The starting design is a 63-residue minibinder that lies against an N-acetyltransferase from Listeria, touching it mainly through two loops and its fourth helix. Nothing here is measured in a lab: the structures are predicted, and each effect is judged from the computed interface.

Target sequence: MENRKQMIKTERLFLSEMTLADTEILFGYWSDDSVTRYMNIEPFQSLQPVEEMIRMLRQLEIEGKALRCVIILQATGEIIGTCGFNYIDHENHRAEIAYDLGTRFWKRGYATEAVRALMEWGKESFELHRIEAKVDPRNSASIALLEKLGFSKEGLLRDYEKIGETYQDVQLFSWIDEIQ

Starting binder sequence: MSEKVKKIAEKNSQALPFAYADLAKLYEEAGLSKEEQKELIRVFLNKPLPRPAKYVFEDFLKE

The two are predicted to dock like this:
């Protein structure tokens, strides 16, 4: 059994440090078209690029620029996806949240539970005032999740991202910590 | 685009452009000028990238 740093415990989940030992499991998810459809990546074709992504994410975490943890189902010990901050702006107290889940675990409230806990942890750990999400407007599941978590729709950014040979719209959402 | 940048882009068409430490070595080994480094980063930004990597590359272009 692997010893890894647990960051957060929720009702059903652990959010824990991502390690290279997770490569094969994450390859299983990140090679699935359905999982990667809105993640700005093409499905991985082999293990080595997954290892390289894990190394990059670990390095960015060490540098304080980003963070990605694995989501573990307490009942089975199984990694079911990942969540984290695509960037952390320490000067302006803001970050951009993201998540992904293996398709077997969709529609069970796991993403909402994980993202809610990560938001609270980020408030305490990084003094976040603003949490952003950038979502494909066609990703109705993520939009519903964000609205449930109290994010506000700020606007549609037309042709905001170049992904490969195409331009994609981005729906910008934000969550603002209440000011006293 | 410089001939150095073309060769590196072709050699790395199958490699992952977001292996952060490997990119630093690649730039050093090839002796790329700052402008050549930016040309290469623009090639990488034309590929689908996870947002953390994309943000790091975009910041590099501002230098």
């Amino acid at each position: 059994m692997e010893n890894r740093k647990q960051m957060i415990k929720t009702e059903r989940l652990f959010l824990s440090e991502m390690t290279l030992a997770d490569t094969e499991i994450l390859f299983g998810y990140w090679s699935d078209d359905s999982v990667t459809r809105y993640m700005n990546i093409e499905p991985f074709q082999s293990l080595q690029p997954v290892e390289e992504m894990i190394r990059m994410l670990r390095q960015l975490e060490i540098e304080g620029k980003a963070l990605r943890c694995v989501i573990i189902l307490q009942a089975t010990g199984e990694i079911i996806g990942t969540c984290g901050f695509n960037y952390i702006d320490h000067e302006n107290h803001r970050a951009e949240i993201a998540y992904d889940l293996g398709t077997r675990f969709w529609k069970r409230g796991y993403a909402t539970e994980a993202v809610r806990a990560l938001m609270e942890w980020g408030k305490e750990s990084f003094e976040l005032h603003r949490i952003e999400a950038k979502v494909d407007p066609r990703n109705s599941a993520s939009i519903a999740l964000l609205e449930k978590l109290g994010f506000s729709k700020e606007g549609l950014l037309r042709d905001y991202e170049k992904i490969g040979e195409t331009y994609q719209d981005v729906q910008l959402f934000s969550w603002i910590d209440e000011i006293q | 685009m410089s001939e150095k940048v073309k060769k590196i882009a072709e050699k790395n068409s199958q490699a992952l452009p977001f292996a952060y430490a490997d990119l630093a070595k690649l730039y050093e080994e090839a002796g790329l000028s700052k402008e050549e480094q930016k040309e290469l980063i623009r090639v990488f930004l034309n590929k689908p990238l996870p947002r953390p990597a994309k943000y790091v590359f975009e910041d590099f272009l501002k230098e």

Binder Phe18 rests among target Phe44, Glu52, Met53 and Met56, while the backbone of binder Leu49 hydrogen-bonds to that of target Asn40. On the fourth helix, Arg51 and Lys54 form salt bridges with target Glu161, and Tyr55 reaches the target's strands. This design is the first baseline, and each round is compared with the best design so far.

Round 1 tries K54R+F57Y. Binder Lys54 pairs with target Glu161, whereas Phe57 has no regular partner. Predicted binding is far weaker, and the variant cannot be placed reliably. Arginine keeps the charge, so its broader tip may fit poorly, but this round cannot separate the two substitutions.

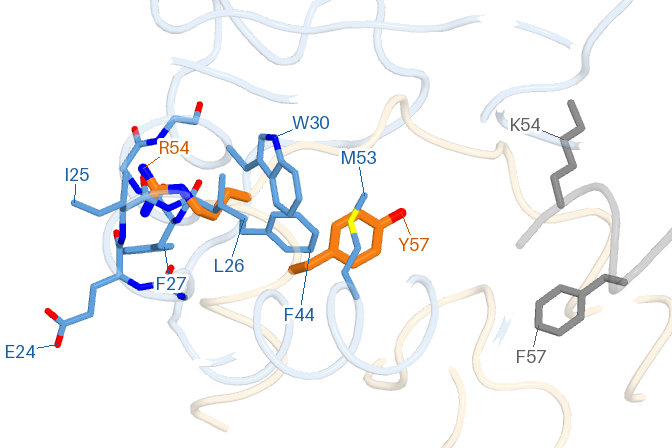
K54R+F57Y overlaid on the earlier pose near target Phe27, Trp30 and Phe44, with old side chains gray, new ones orange and target residues blue. Here and below, any dashes link polar atoms that lie close in one sampled model; a bond that most other predictions lack is treated as absent in the text.

Round 2 makes D22S+D59E at two acidic binder residues, neither in lasting contact with the target. Computed binding goes up, and the pair joins the baseline. Ser22 now lies against target Gln59, while binder Glu59 stays free. Elsewhere, binder Gln14 gains a hydrogen bond to the backbone of target Glu42, and Ala15 meets target Glu52. Removing a negative charge near target Glu63 may let the loop settle closer.

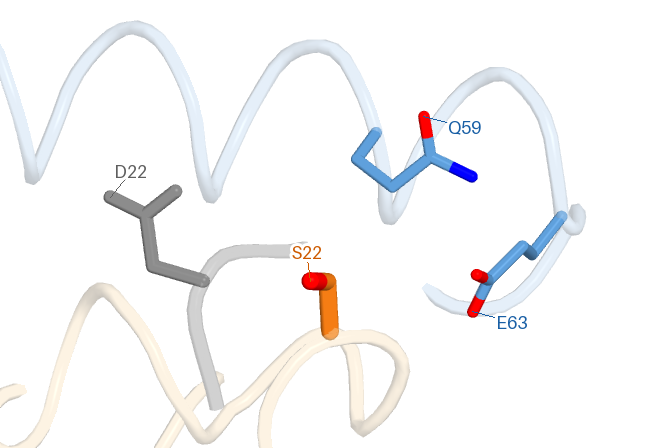
D22S beside target Gln59 and Glu63, with the old binder overlaid on the new pose.

In round 3, Q14R+R51G replaces binder Gln14, which touches target Glu42, Phe44 and Pro49, and Arg51, which engages target Asn86, Lys134 and Glu161. The result is a large predicted loss, with no dependable pose. Glycine cannot form the salt bridge and tends to loosen helices, though the arginine at position 14 could also contribute.

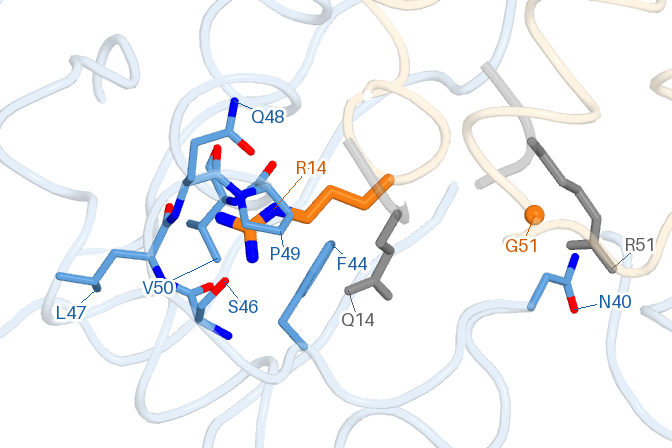
Q14R+R51G overlaid on the earlier pose near target Asn40, Phe44 and Pro49.

Round 4 tests A21F+P50I, where binder Ala21 touches target Met56 and Pro50 sits against target Ile41 and Met53. Predicted binding is essentially unchanged, so the baseline stays. Both new side chains keep those partners, Ile50 adds a backbone hydrogen bond with target Asn40, and binder Gln14 shifts its bonding from target Glu42 to Pro43 and Gln45. Both sites seem to accept larger nonpolar groups.

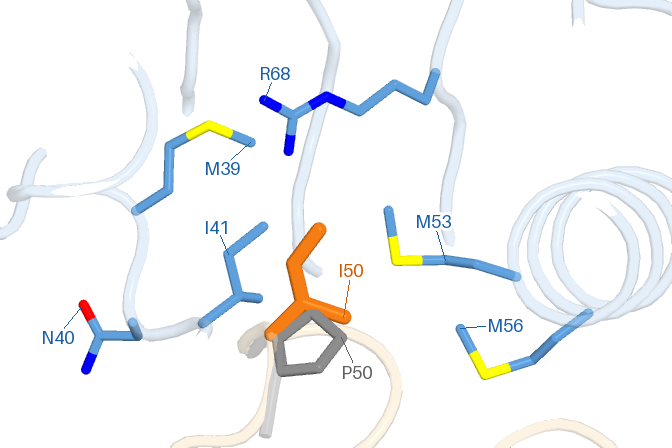
P50I beside target Asn40, Ile41 and Met53.

Round 5 brings K47R+A53E. Binder Lys47 has no consistent contact, and Ala53 lies on target Met56. The pair is expected to reduce affinity sharply, and no clear binding mode emerges. A plausible cause is the cost of putting a carboxylate against the nonpolar face formed by target Met56, Leu57 and Leu60.

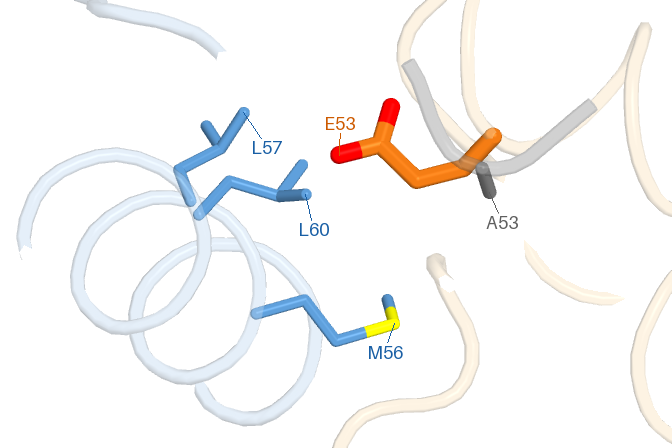
A53E beside target Met56, Leu57 and Leu60.

In round 6, Q14M+Y55E changes binder Gln14, still bonded to target Glu42, and Tyr55, which rests on target Asn86 and Tyr87 and hydrogen-bonds to target Glu96 and Lys134. Computed binding goes down steeply, leaving the pose uncertain. Glutamate removes the ring and probably repels Glu96, while methionine lacks glutamine's hydrogen-bonding amide.

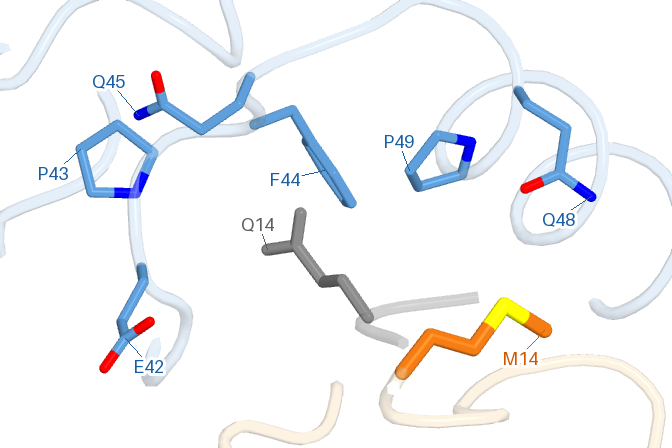
Q14M overlaid on the earlier pose near target Glu42, Phe44 and Pro49.

Round 7 examines F18L+A53I. Binder Phe18 nestles among target Phe44, Pro49, Glu52, Met53 and Met56, and Ala53 also touches Met56. Predicted binding is weaker. Ile53 still reaches Met56, but Leu18 holds none of the ring's contacts, and binder Gln14 loses its own as well. Leucine is probably too small to fill the space that the flat ring covers.

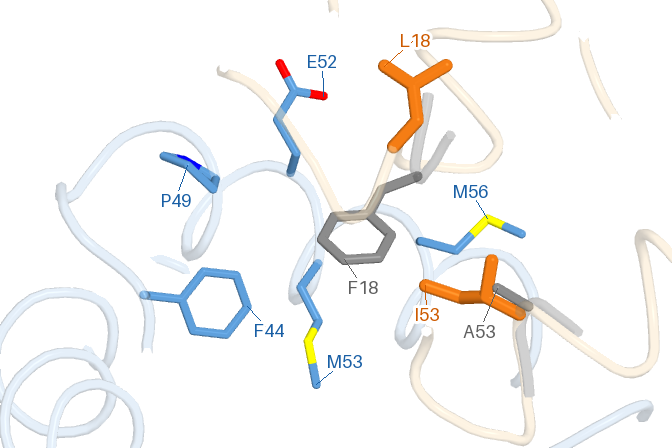
F18L+A53I beside target Phe44, Pro49, Glu52, Met53 and Met56.

With P48V+Y55H, round 8 alters binder Pro48, which touches target Ile41, Glu42 and Ile163, and Tyr55, the partner of target Glu96 and Lys134. The combination is computed to be strongly unfavorable, and its contacts cannot be assigned. Valine may relax a loop that proline stiffens, and histidine may fall short of tyrosine's reach.

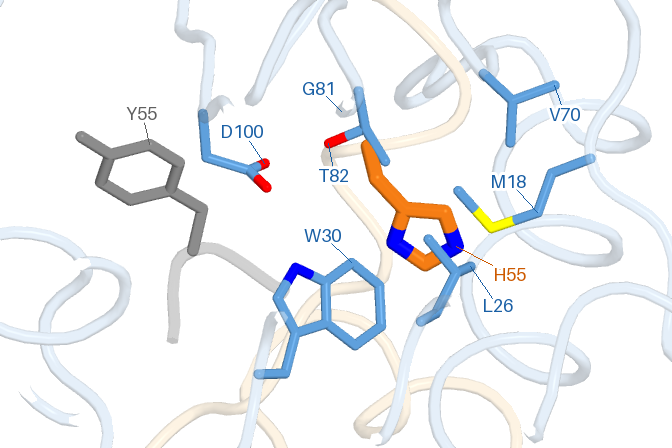
Y55H overlaid on the earlier pose near target Trp30, Val70 and Asp100.

Round 9 applies Y27V+F60L to aromatic residues in the binder's second and fourth helices, both without persistent target contacts. This gives a predicted gain and becomes the baseline. Neither new side chain engages the target. Binder Tyr20 now meets target Met56 and Gln14 bonds to the backbones of target Pro43 and Gln45, while Ala21 leaves target Met56 and Pro48 leaves target Ile41. Direct contacts do not explain the gain, which may reflect repacking within the binder.

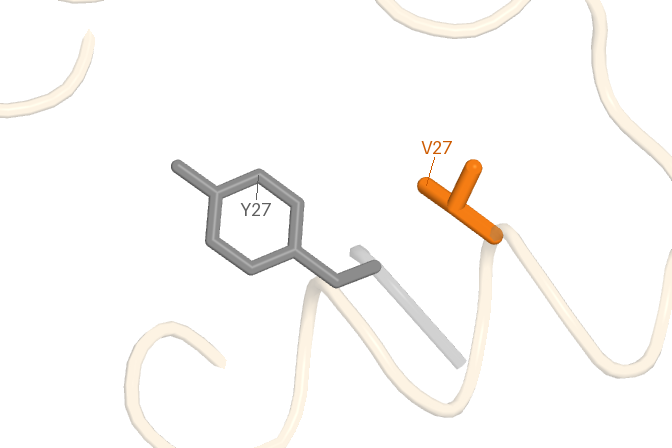
Y27V with the old binder overlaid on the new pose and no target residue near enough to draw.

Round 10 makes R51S+P52M at the start of the binder's fourth helix. Arg51 pairs with target Glu161 and bonds to the backbone of target Lys134, while Pro52 fits against target Leu57 and Asn86. Computed binding falls a long way, and no trustworthy placement remains. Serine is probably too short to reach arginine's partners, and methionine may crowd the proline's site.

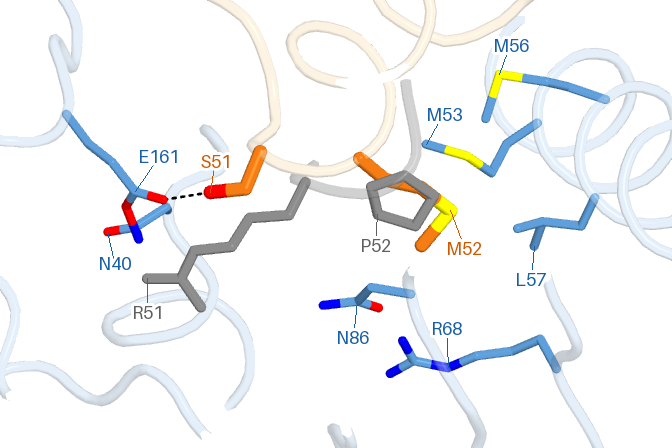
R51S+P52M beside target Leu57, Asn86 and Glu161.

Round 11 combines Q14M+P52N. Binder Gln14 bonds to target Pro43 and Gln45, and Pro52 sits on target Leu57 and Asn86. A large predicted loss follows, with the pose unresolved. Polar asparagine may suit Leu57 poorly, but losing the amide at position 14 could matter as much.

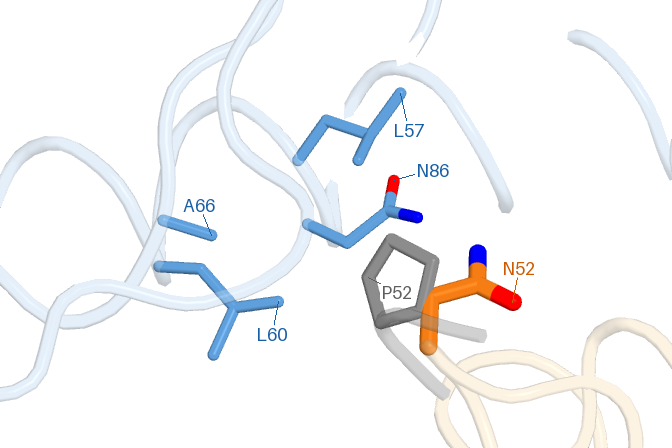
P52N beside target Leu57, Leu60, Ala66 and Asn86.

In round 12, Q14L+E59Y replaces the same glutamine along with binder Glu59, which by now forms a salt bridge with target Lys65. Predicted binding is much weaker. Neither new residue holds on to the target. Binder Phe18 trades target Met56 for Pro49, and Arg51 gains a salt bridge with target Glu96 while losing its packing against target Glu161. The likely cost is the removal of polar links at both substituted sites.

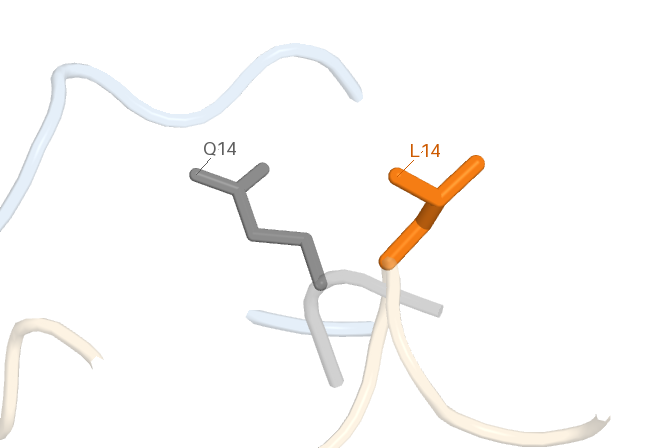
Q14L with the old binder overlaid on the new pose and no target residue within drawing range.

Round 13 tries N46S+F57Y. Binder Asn46 hydrogen-bonds to target Lys162, and Phe57 still has no stable partner. The pair is expected to enhance affinity and is carried into the baseline. Neither Ser46 nor Tyr57 makes a lasting contact, and binder Phe18 loses target Met56, so the contacts leave the gain unexplained. Tolerance of F57Y here points to K54R as the trouble in round 1, although the background differs.

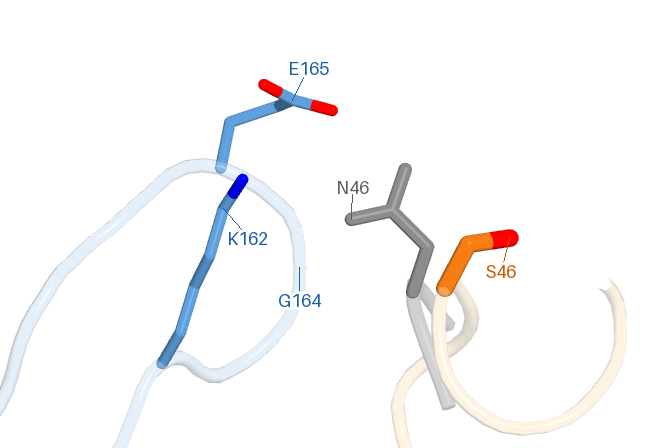
N46S beside target Lys162, Gly164 and Glu165.

Round 14 tests Y20H+Y55H. Binder Tyr20 lies along target Met56, Gln59 and Leu60 and hydrogen-bonds to target Glu63, while Tyr55 links target Glu96 and Lys134. Computed binding drops sharply. His20 only grazes the target helix, and His55 keeps Asn86, Tyr87 and the bond to Glu96 but loses Lys134. The shorter rings apparently cannot span what the tyrosines do.

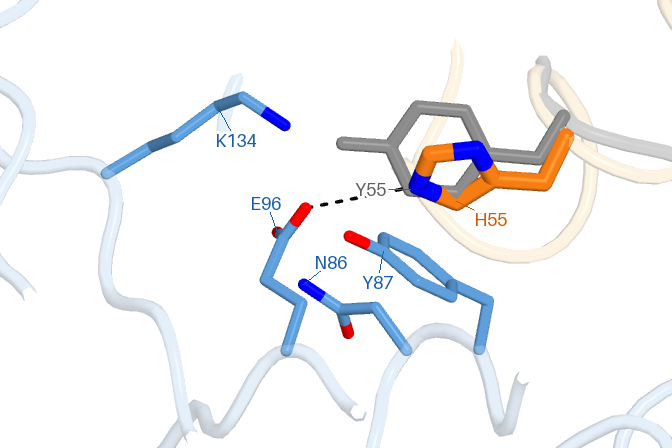
Y55H beside target Asn86, Tyr87, Glu96 and Lys134.

Round 15 introduces P48N+P52Y, where binder Pro48 touches target Glu42 and Gly164, and Pro52 meets target Leu57 and Asn86. This is computed to be highly unfavorable and yields no convincing pose. Tyrosine may be too bulky for position 52, and asparagine may make the preceding loop too flexible.

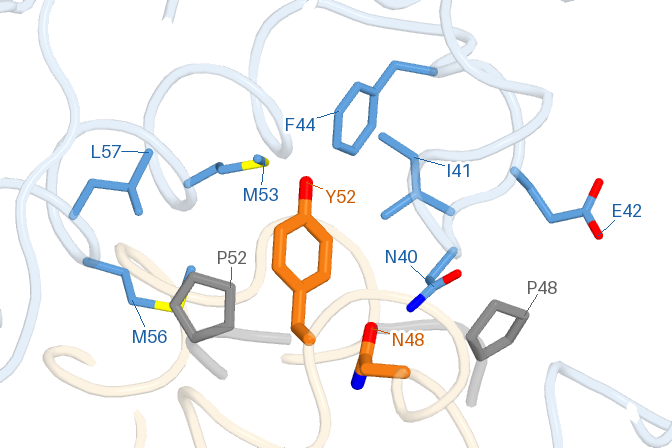
P48N+P52Y overlaid on the earlier pose near target Ile41, Glu42, Met53 and Leu57.

The best design overall is the baseline from round 13, carrying D22S+Y27V+N46S+F57Y+D59E+F60L. Its predicted binding is far stronger than that of the start, and its interface is modelled with confidence.

Final binder sequence: MSEKVKKIAEKNSQALPFAYASLAKLVEEAGLSKEEQKELIRVFLSKPLPRPAKYVYEELLKE

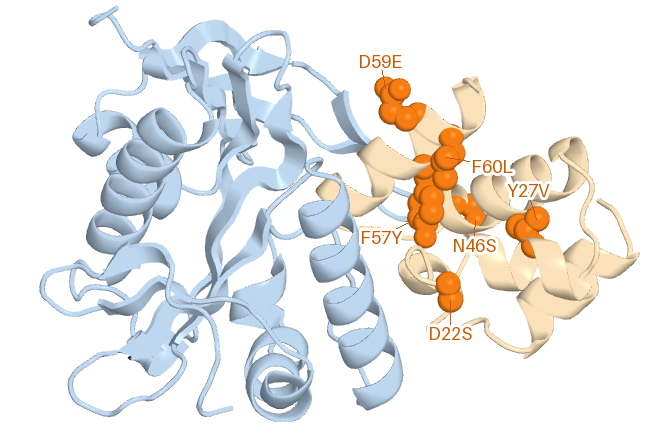
The whole final complex, with the target pale blue, the binder pale orange and side chains that differ from the start as orange spheres.

The predictions favor a binder that covers the target's helical face with aromatic and nonpolar groups and meets its strands with polar ones. On the helical side, that means binder Phe18 against target Phe44 and Met53, Tyr20 reaching target Glu63, and nonpolar residues at positions 50, 53 and 56. On the strand side, it means binder Arg51 and Lys54 at target Glu161, and a full-length Tyr55 between target Glu96 and Lys134. Compact prolines at binder positions 48 and 52 flank the backbone link from Leu49 to target Asn40.

The predictions disfavor acids at binder positions 53 and 55, smaller replacements for the interface aromatics, and changes to Pro48, Arg51, Pro52 or probably Lys54. Gln14 also seems worth keeping, since every variant replacing it fares badly, although it is not among the final design's contacts. All substitutions come in pairs, so these individual preferences remain inferences. The predicted gains come from positions at or beyond the edge of the interface, with the central residues left in place.